The target was a DUF306 domain-containing protein from Hyphomicrobiales, possibly represented here by a single domain.

Target sequence: MTKTAAALALLLSLGASSAHAAPAGKPDFLGKWTIVSSQPAPWSKPGGKPVASDLKALIGHDVTFRKDRIDAPSPLRCRKPHYEIKAYTPDLLFQGSLTDPDKQATALGYGKSMATLETGCEGAFDFHFLDNDSAMFGLNNRLYRLERKKP

Its binding site was built mostly from loops, and the binder was a helical minibinder of 68 residues.

Starting design: SKREELKREFIARMGRRYPGVSERTLRRFFEKFMQRHAVDFDEEDPDEIMEDLERPFERWLDYRRRAR

Computed backbone of the complex, before any changes:
């Protein structure tokens, strides 16, 4: 819990300008990311099979968060996002789908408070950040890991 | 369809149990649940699906109230 201030600093800069200044700097999540891997979700049943078409469509493909759209494979694509960053506790991750939240969040590499991107898109995906360069989302009993794409 | 029947039942039951929760919130929760879970309506018992849907909803609602 030692470094909780970064998101708050961005919020404090929001209210100042009457001059219609562009938003302060690029938000941490904007830009290109790659879906690098997946794992069974903690709520999945033993012996469950992945949806093979999801793996083919998603793994190795890019997600680009732009101010006015998300360029991504379906179903992540979005034409009119309304981004919000919120602080989530383990109990709120994946809309409460974790059956033992503190233990399971820790096992996934999460802490006690996680920046979460809510996109406002019709698909209603939330992206729960592990750090500034990695995040996860859930689909069809699997968690998919995004990593920021490097040059 | 079985999916739409389950959705209507979820909204009706949780709306009665939690009158302060909007129908929009219930619909969004249902759609997010179906996105996160690969539900096979042909193989799975609708009552079991309903239990698996209601449990995380009630947990999520409870944690939101405690965080106030």
């Amino acid at each position: 819990m030692t470094k909780t201030a970064a998101a708050l600093a961005l919020l404090l800069s929001l209210g100042a300008s009457s001059a219609h200044a562009a938003p302060a700097g690029k938000p941490d999540f904007l830009g290109k990311w790659t879906i690098v891997s997946s794992q069974p979700a903690p709520w999945s049943k033993p012996g469950g099979k992945p949806v093979a078409s999801d793996l083919k469509a998603l793994i190795g493909h890019d997600v680009t968060f732009r101010k006015d759209r998300i360029d991504a494979p379906s179903p992540l694509r979005c034409r009119k996002p309304h981004y919000e960053i919120k602080a989530y506790t383990p109990d709120l991750l994946f809309q409460g789908s974790l059956t033992d939240p503190d233990k399971q969040a820790t096992a996934l590499g999460y802490g006690k408070s996680m920046a979460t991107l809510e996109t406002g898109c019709e698909g209603a995906f939330d992206f729960h950040f592990l750090d500034n360069d990695s995040a996860m989302f859930g689909l069809n009993n699997r968690l998919y890991r995004l990593e920021r794409k490097k040059p | 369809s079985k999916r739409e029947e389950l959705k209507r039942e979820f909204i009706a039951r949780m709306g009665r149990r939690y009158p302060g929760v909007s129908e929009r919130t219930l619909r969004r929760f249902f759609e997010k649940f179906m996105q996160r879970h690969a539900v096979d309506f042909d193989e799975e018992d609708p009552d079991e699906i309903m239990e698996d849907l209601e449990r995380p909803f009630e947990r999520w609602l409870d944690y939101r109230r405690r965080a106030r």

These structures and binding outcomes are all predictions, with no experimental measurements behind them.

At the start, binder helix 2 supplied most of the interface. Its Phe29 and Lys32 lay against target Gln95, and Lys32 formed a salt bridge with target Asp126. Binder Arg36 sat among target Trp43, Phe94 and Gln95, while the backbone at positions 35 and 36 hydrogen-bonded to that of target Asn140 and Asn141. From helix 3, Trp60 and Tyr63 covered target Leu92.

The first mutant, R64K, drew a neutral verdict on predicted binding and was set aside. Arg64, on helix 3, had no stable partner on the target. The lysine kept its positive charge and lay near target Lys86, with no evident net penalty.

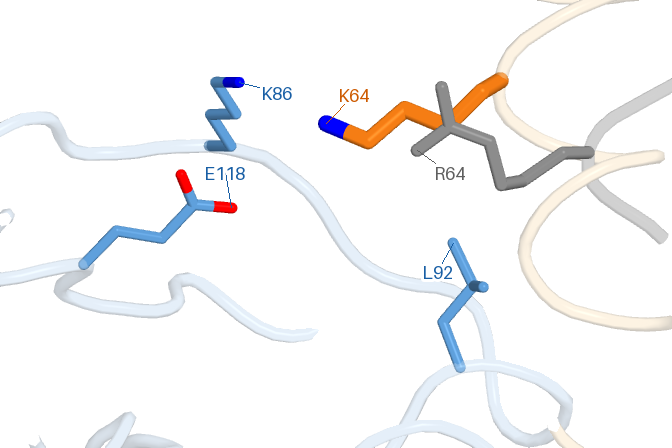
R64K near target Lys86, Leu92 and Glu118, with the old side chain gray, the new one orange and target residues blue. Each close-up shows one of several predicted models, with close polar atoms joined by dashes; the text follows the consensus of the predictions, so the two can differ.

R59M was a large predicted regression from the working design. Arg59, on helix 3, only grazed the target loop around Gly96 and Leu98, yet the methionine mutant could not be placed reliably. Such light contacts did not explain so large a loss.

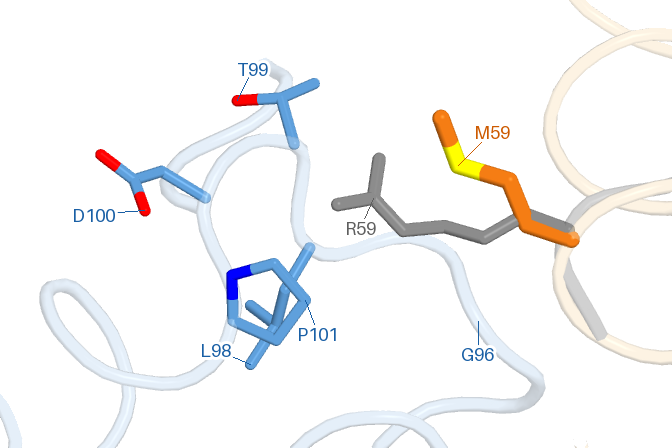
R59M laid onto the earlier design's pose, near target Gly96, Leu98, Thr99 and Pro101.

With E31A and Q35A together, predicted affinity increased, and this mutant became the working design. Position 31 made no lasting target contact before or after. Ala35 gave up the glutamine's hydrogen bond to the backbone of target Gly123, but still rested on target Phe125 and kept its backbone bond to Asn140. A small side chain apparently sufficed there, though neither mutation could be credited alone.

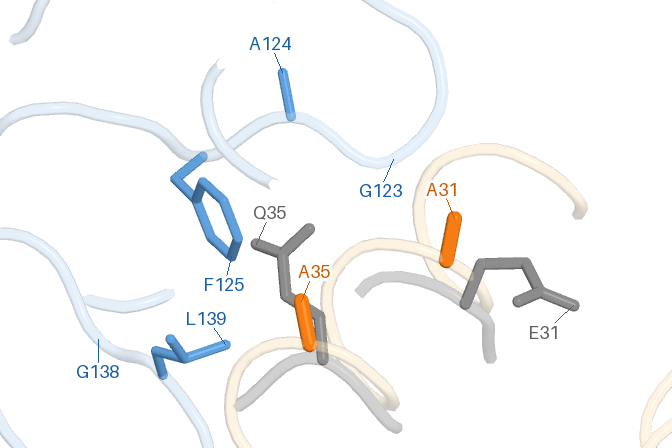
Q35A and E31A, with target Gly123, Ala124 and Phe125.

In silico, the R59Y mutant's affinity declined sharply. In the working design, Arg59 now hydrogen-bonded to the backbone of target Leu98, whereas tyrosine merely brushed target Asp91. Binder Arg36 also lost its backbone bond to target Trp43, and Trp60 its contact with target Gln95, suggesting that the disturbance spread across the interface.

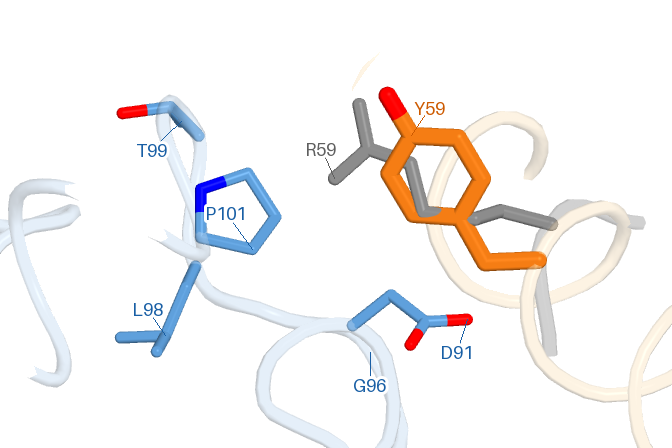
R59Y, with target Asp91, Gly96 and Leu98.

R59E was predicted to lower affinity greatly. No dependable binding arrangement emerged. Glutamate reverses the charge and cannot donate a hydrogen bond to a backbone carbonyl such as that of target Leu98. With methionine and tyrosine also faring badly, arginine's combination of reach, positive charge and hydrogen-bond donors probably mattered, and Arg59 stayed.

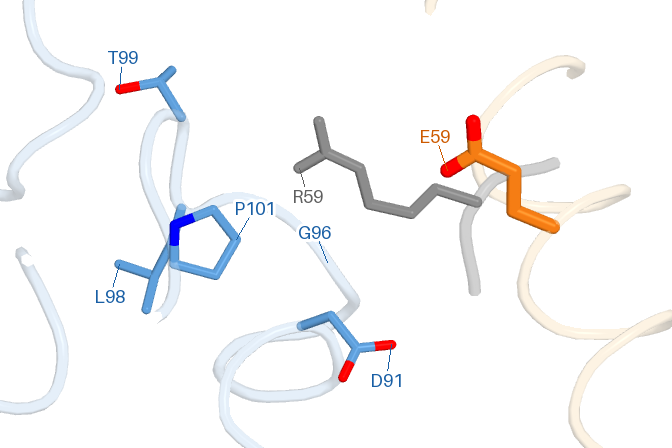
R59E, with target Asp91, Gly96 and Leu98.

For the mutant combining R28Y and K32A, expected binding was far weaker than the working design's. Arg28 had only skimmed target Gly120 and Cys121, while Lys32 had lain against target Gln95 and paired with Asp126. Removing that salt bridge was a plausible cause, but the mutant's placement was uncertain and the two mutations were never separated.

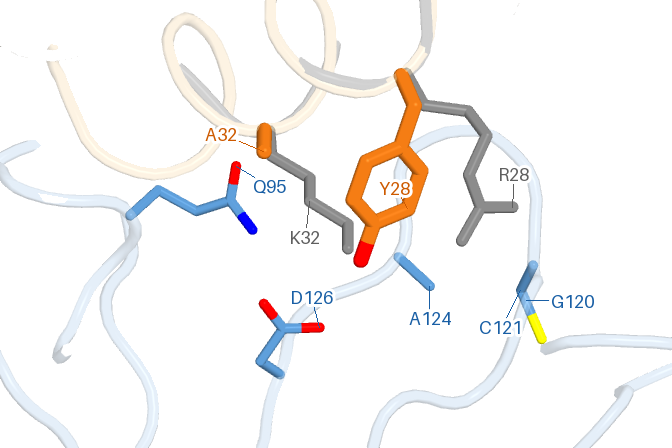
R28Y and K32A laid onto the earlier design's pose, near target Gln95, Gly120, Cys121 and Asp126.

For F29H with R36F, the computed verdict was a heavy loss. Phe29 had touched target Gln95, and Arg36 had fitted against target Trp43, Phe94, Gln95 and Gly138, hydrogen-bonding to Ser97 and the Phe94 backbone. The mutant had no trustworthy bound structure. A rigid ring may have fitted poorly at position 36, although this pair alone could not establish that.

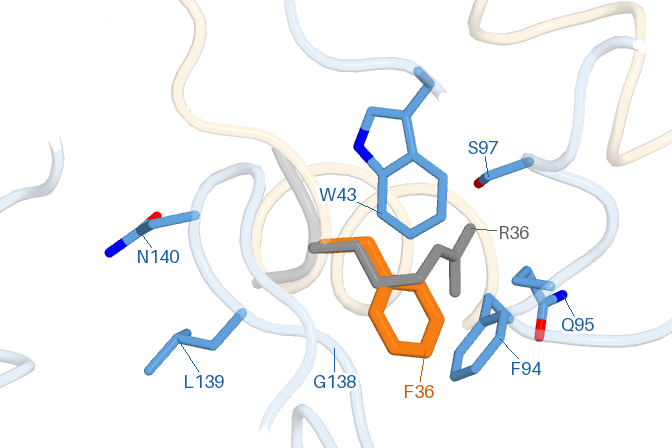
R36F, with target Trp43, Phe94, Gln95 and Ser97.

Y63A brought a large predicted improvement and was carried forward. On helix 3, Tyr63 had contacted target Thr89, Asp91 and Leu92, with a hydrogen bond to Asp91. Alanine still touched Asp91 and Leu92, and binder Arg66 gained a salt bridge to Asp91. Removing the ring may have let the helix settle where that charge pair could form. A side chain can make respectable contacts and still stand in the way of better ones.

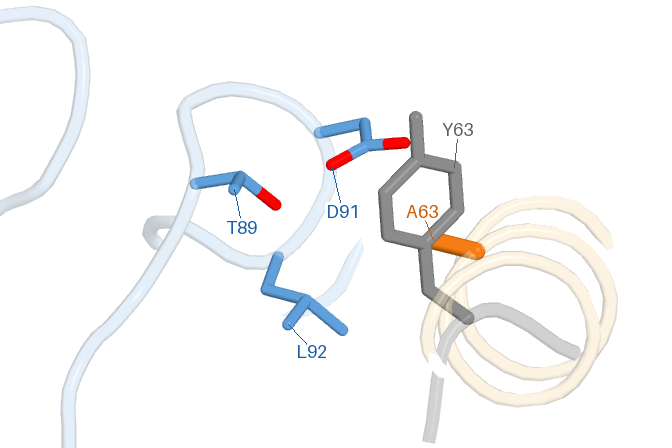
Y63A, with target Thr89, Asp91 and Leu92.

As a result of M34K, modelled affinity decreased. Both methionine and lysine made only glancing contact with target Asn140, and binder Trp60 actually gained contact with target Leu92. The contacts left the loss unexplained, and Met34 was retained.

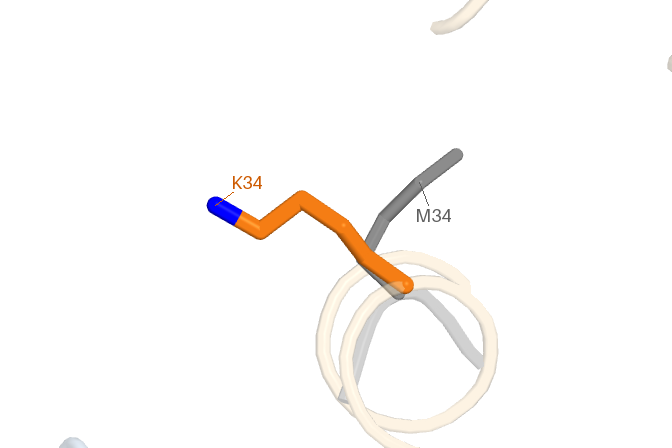
M34K, with no target residue close enough to be drawn.

The computed affinity of the R36L mutant improved, making it the new working design. Leucine gave up arginine's hydrogen bond to the backbone of target Phe94, but nestled against Trp43, Phe94, Gln95 and Gly138. The bonds from the binder's backbone to target Trp43, Asn140 and Asn141 survived. This partly aromatic pocket probably suited a compact hydrophobic side chain, which avoids the cost of stripping water from a charge.

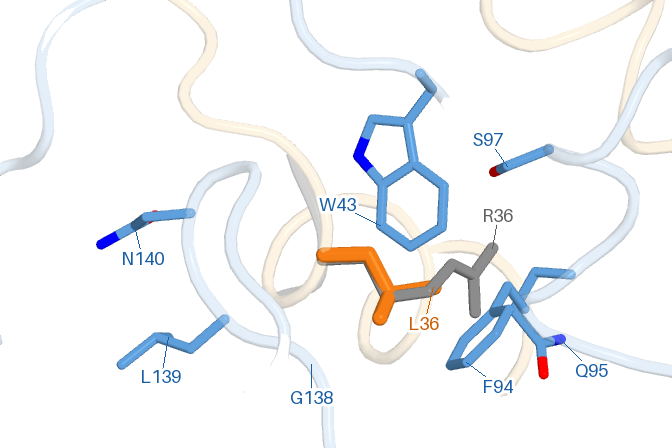
R36L, with target Trp43, Phe94, Gln95 and Gly138.

In silico, A67Q left affinity essentially unaltered, and it was not kept. Ala67 had no persistent target contact, while glutamine hydrogen-bonded to the backbone of target Ala87 and leaned on Leu92. Ordering a flexible side chain may have cost about as much as those contacts returned.

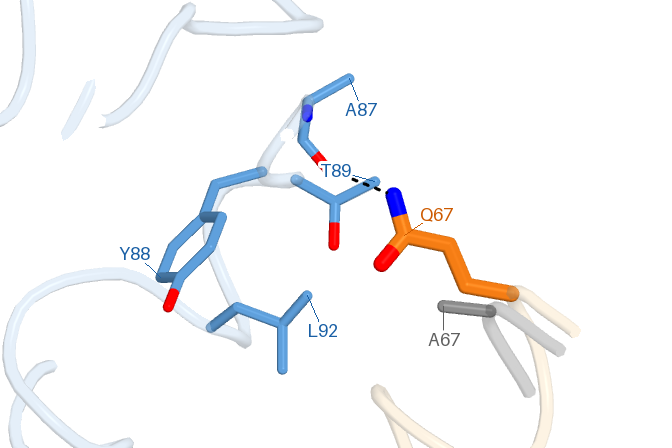
A67Q, with target Ala87, Tyr88, Thr89 and Leu92.

The A63N mutant was expected to bind more weakly than the working design. Asparagine still touched target Asp91 but no longer Leu92, and the salt bridge from binder Arg66 to Asp91 disappeared. That bridge was absent with both tyrosine and asparagine, supporting the idea that position 63 needed to stay small.

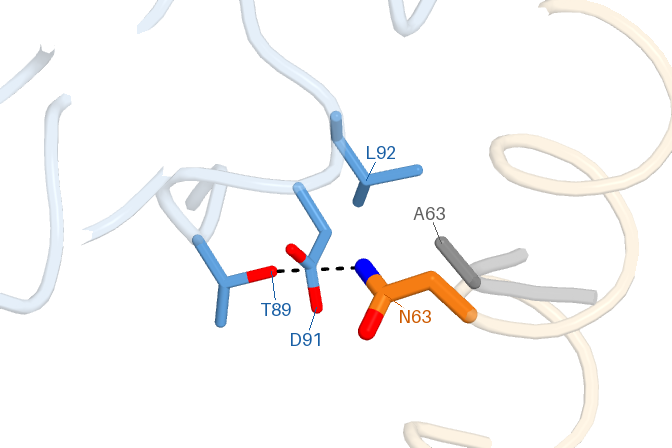
A63N, with target Thr89, Asp91 and Leu92.

The predicted verdict on P56L was a loss. Pro56, in helix 3, had sat against target Gly96, whereas leucine only loosely approached Gln95, Gly96 and Ser97. Proline's compact ring, or the shape it imposed on the helix, may have matched this loop better.

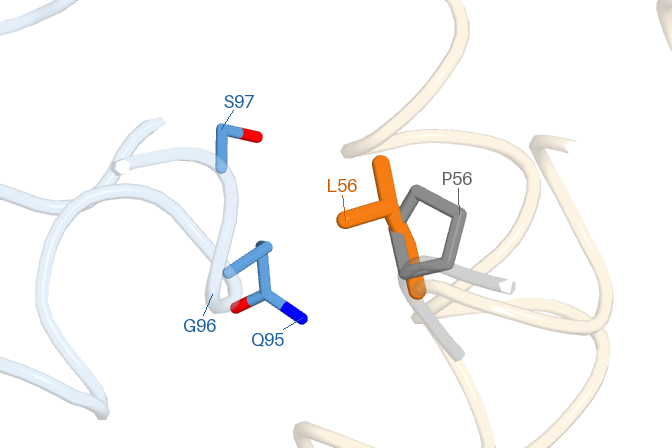
P56L, with target Gln95, Gly96 and Ser97.

F29H alone produced no clear change in predicted binding and was not adopted. Histidine preserved the contact with target Gln95 and added a hydrogen bond to it, while binder Arg59 gained packing against target Leu98. This tolerance pointed toward R36F as the trouble in the earlier pair, although the working design had changed since then.

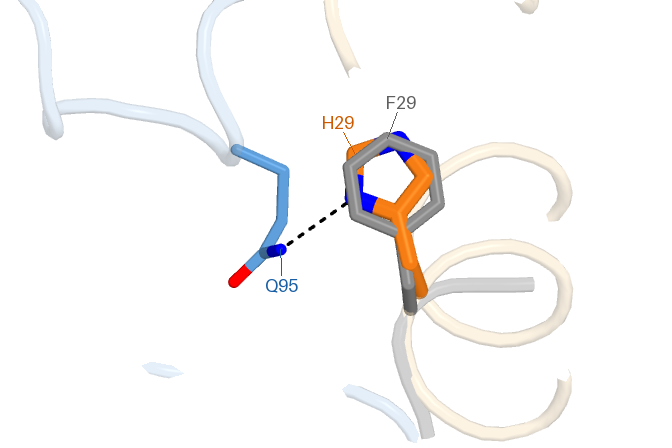
F29H, with target Gln95.

With R28K, computed affinity held, and the working design stayed as it was. Arginine's faint contact with target Gly120 and Cys121 vanished with lysine, suggesting that it had contributed little.

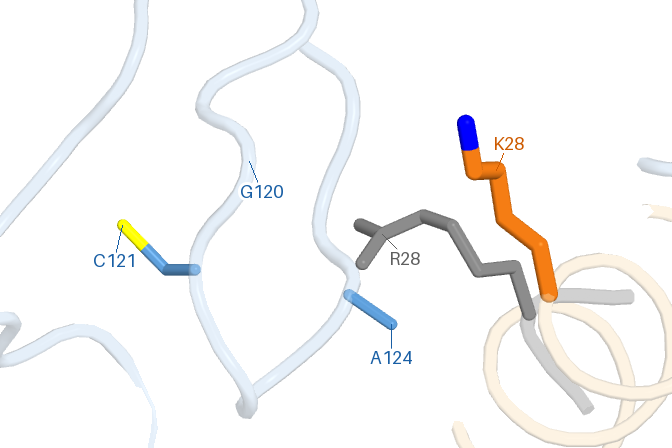
R28K, with target Gly120, Cys121 and Ala124.

The M34L mutant's modelled affinity was on par with the working design's, so it was left behind. Leucine lost methionine's marginal contact with target Asn140. Set beside M34K, this suggested that hydrophobic character mattered more here than touching the target.

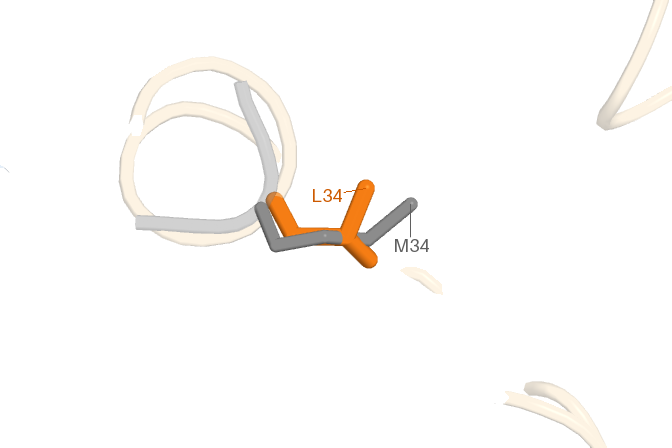
M34L, with no target residue near enough to show.

Together, M34F and L36R were predicted to lower affinity steeply. Phe34, like methionine, hardly reached target Asn140. The restored Arg36 kept the pocket contacts and even formed a salt bridge with target Asp126, so the contacts offered no obvious cause. Undoing the favorable R36L probably contributed, but the share due to M34F remained unknown.

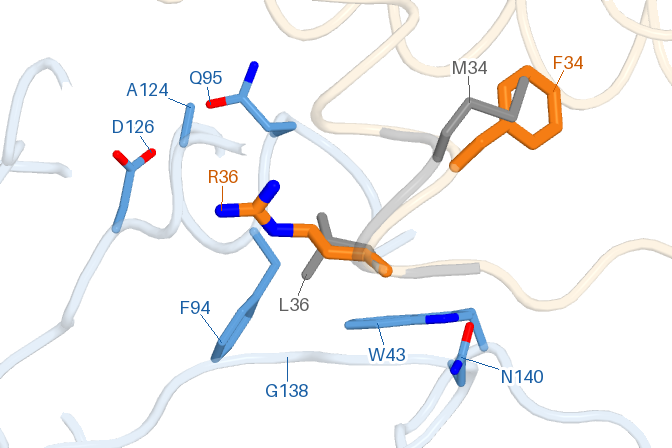
L36R and M34F, with target Trp43, Phe94, Asp126 and Asn140.

For E5A with Y18H, expected binding was about equal to the working design's, and neither was kept. Position 5 in helix 1 and position 18 in a loop had no steady contact with the target in either form.

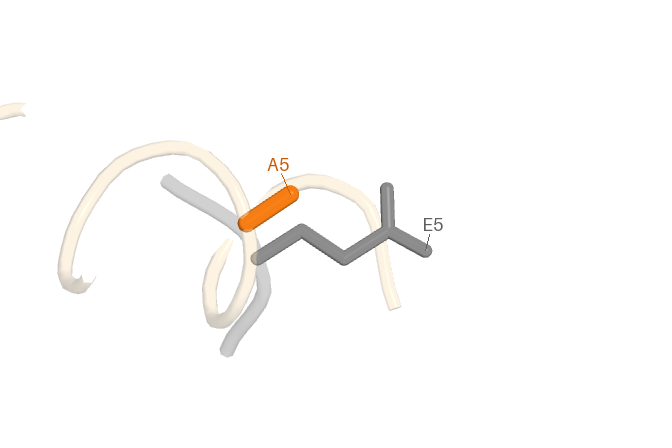
E5A, with no target residue close enough to be drawn.

The best design overall carried E31A, Q35A, R36L and Y63A. It was predicted to bind far better than the starting design, with a confidently modelled interface.

Final design: SKREELKREFIARMGRRYPGVSERTLRRFFAKFMALHAVDFDEEDPDEIMEDLERPFERWLDARRRAR

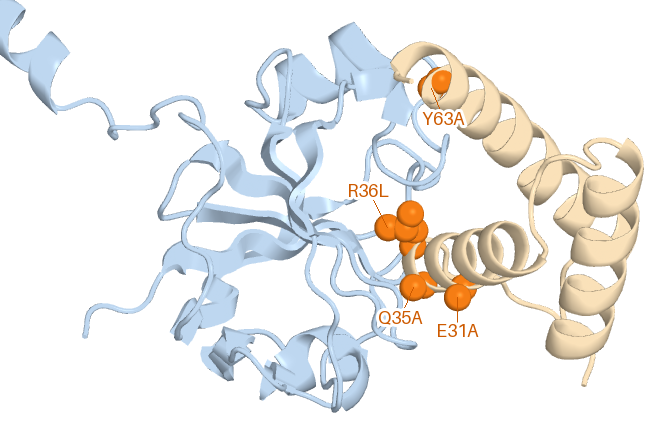
The final complex, with the target pale blue, the binder pale orange and side chains that differ from the start as orange spheres.

The predictions favored a binder whose helix 2 offered backbone hydrogen bonds to target Trp43, Asn140 and Asn141. Leucine was preferred to arginine at position 36, against target Trp43 and Phe94, and alanine sufficed at 35, over target Phe125. Binder Lys32 supplied a positive partner for target Asp126, and either phenylalanine or histidine at 29 served against target Gln95.

On helix 3, they favored Pro56 against target Gly96, Arg59 within reach of that loop's backbone, and a small Ala63 beside target Asp91 and Leu92, with binder Arg66 bridging to Asp91. Binder Trp60, never mutated, covered target Leu92 and Gln95. The predictions argued against replacing Arg59, enlarging position 63, placing leucine at 56 or lysine at 34, and making the paired changes that removed Lys32 or put phenylalanine at 36. Extra hydrogen bonds from positions 29 and 67 brought no clear predicted benefit.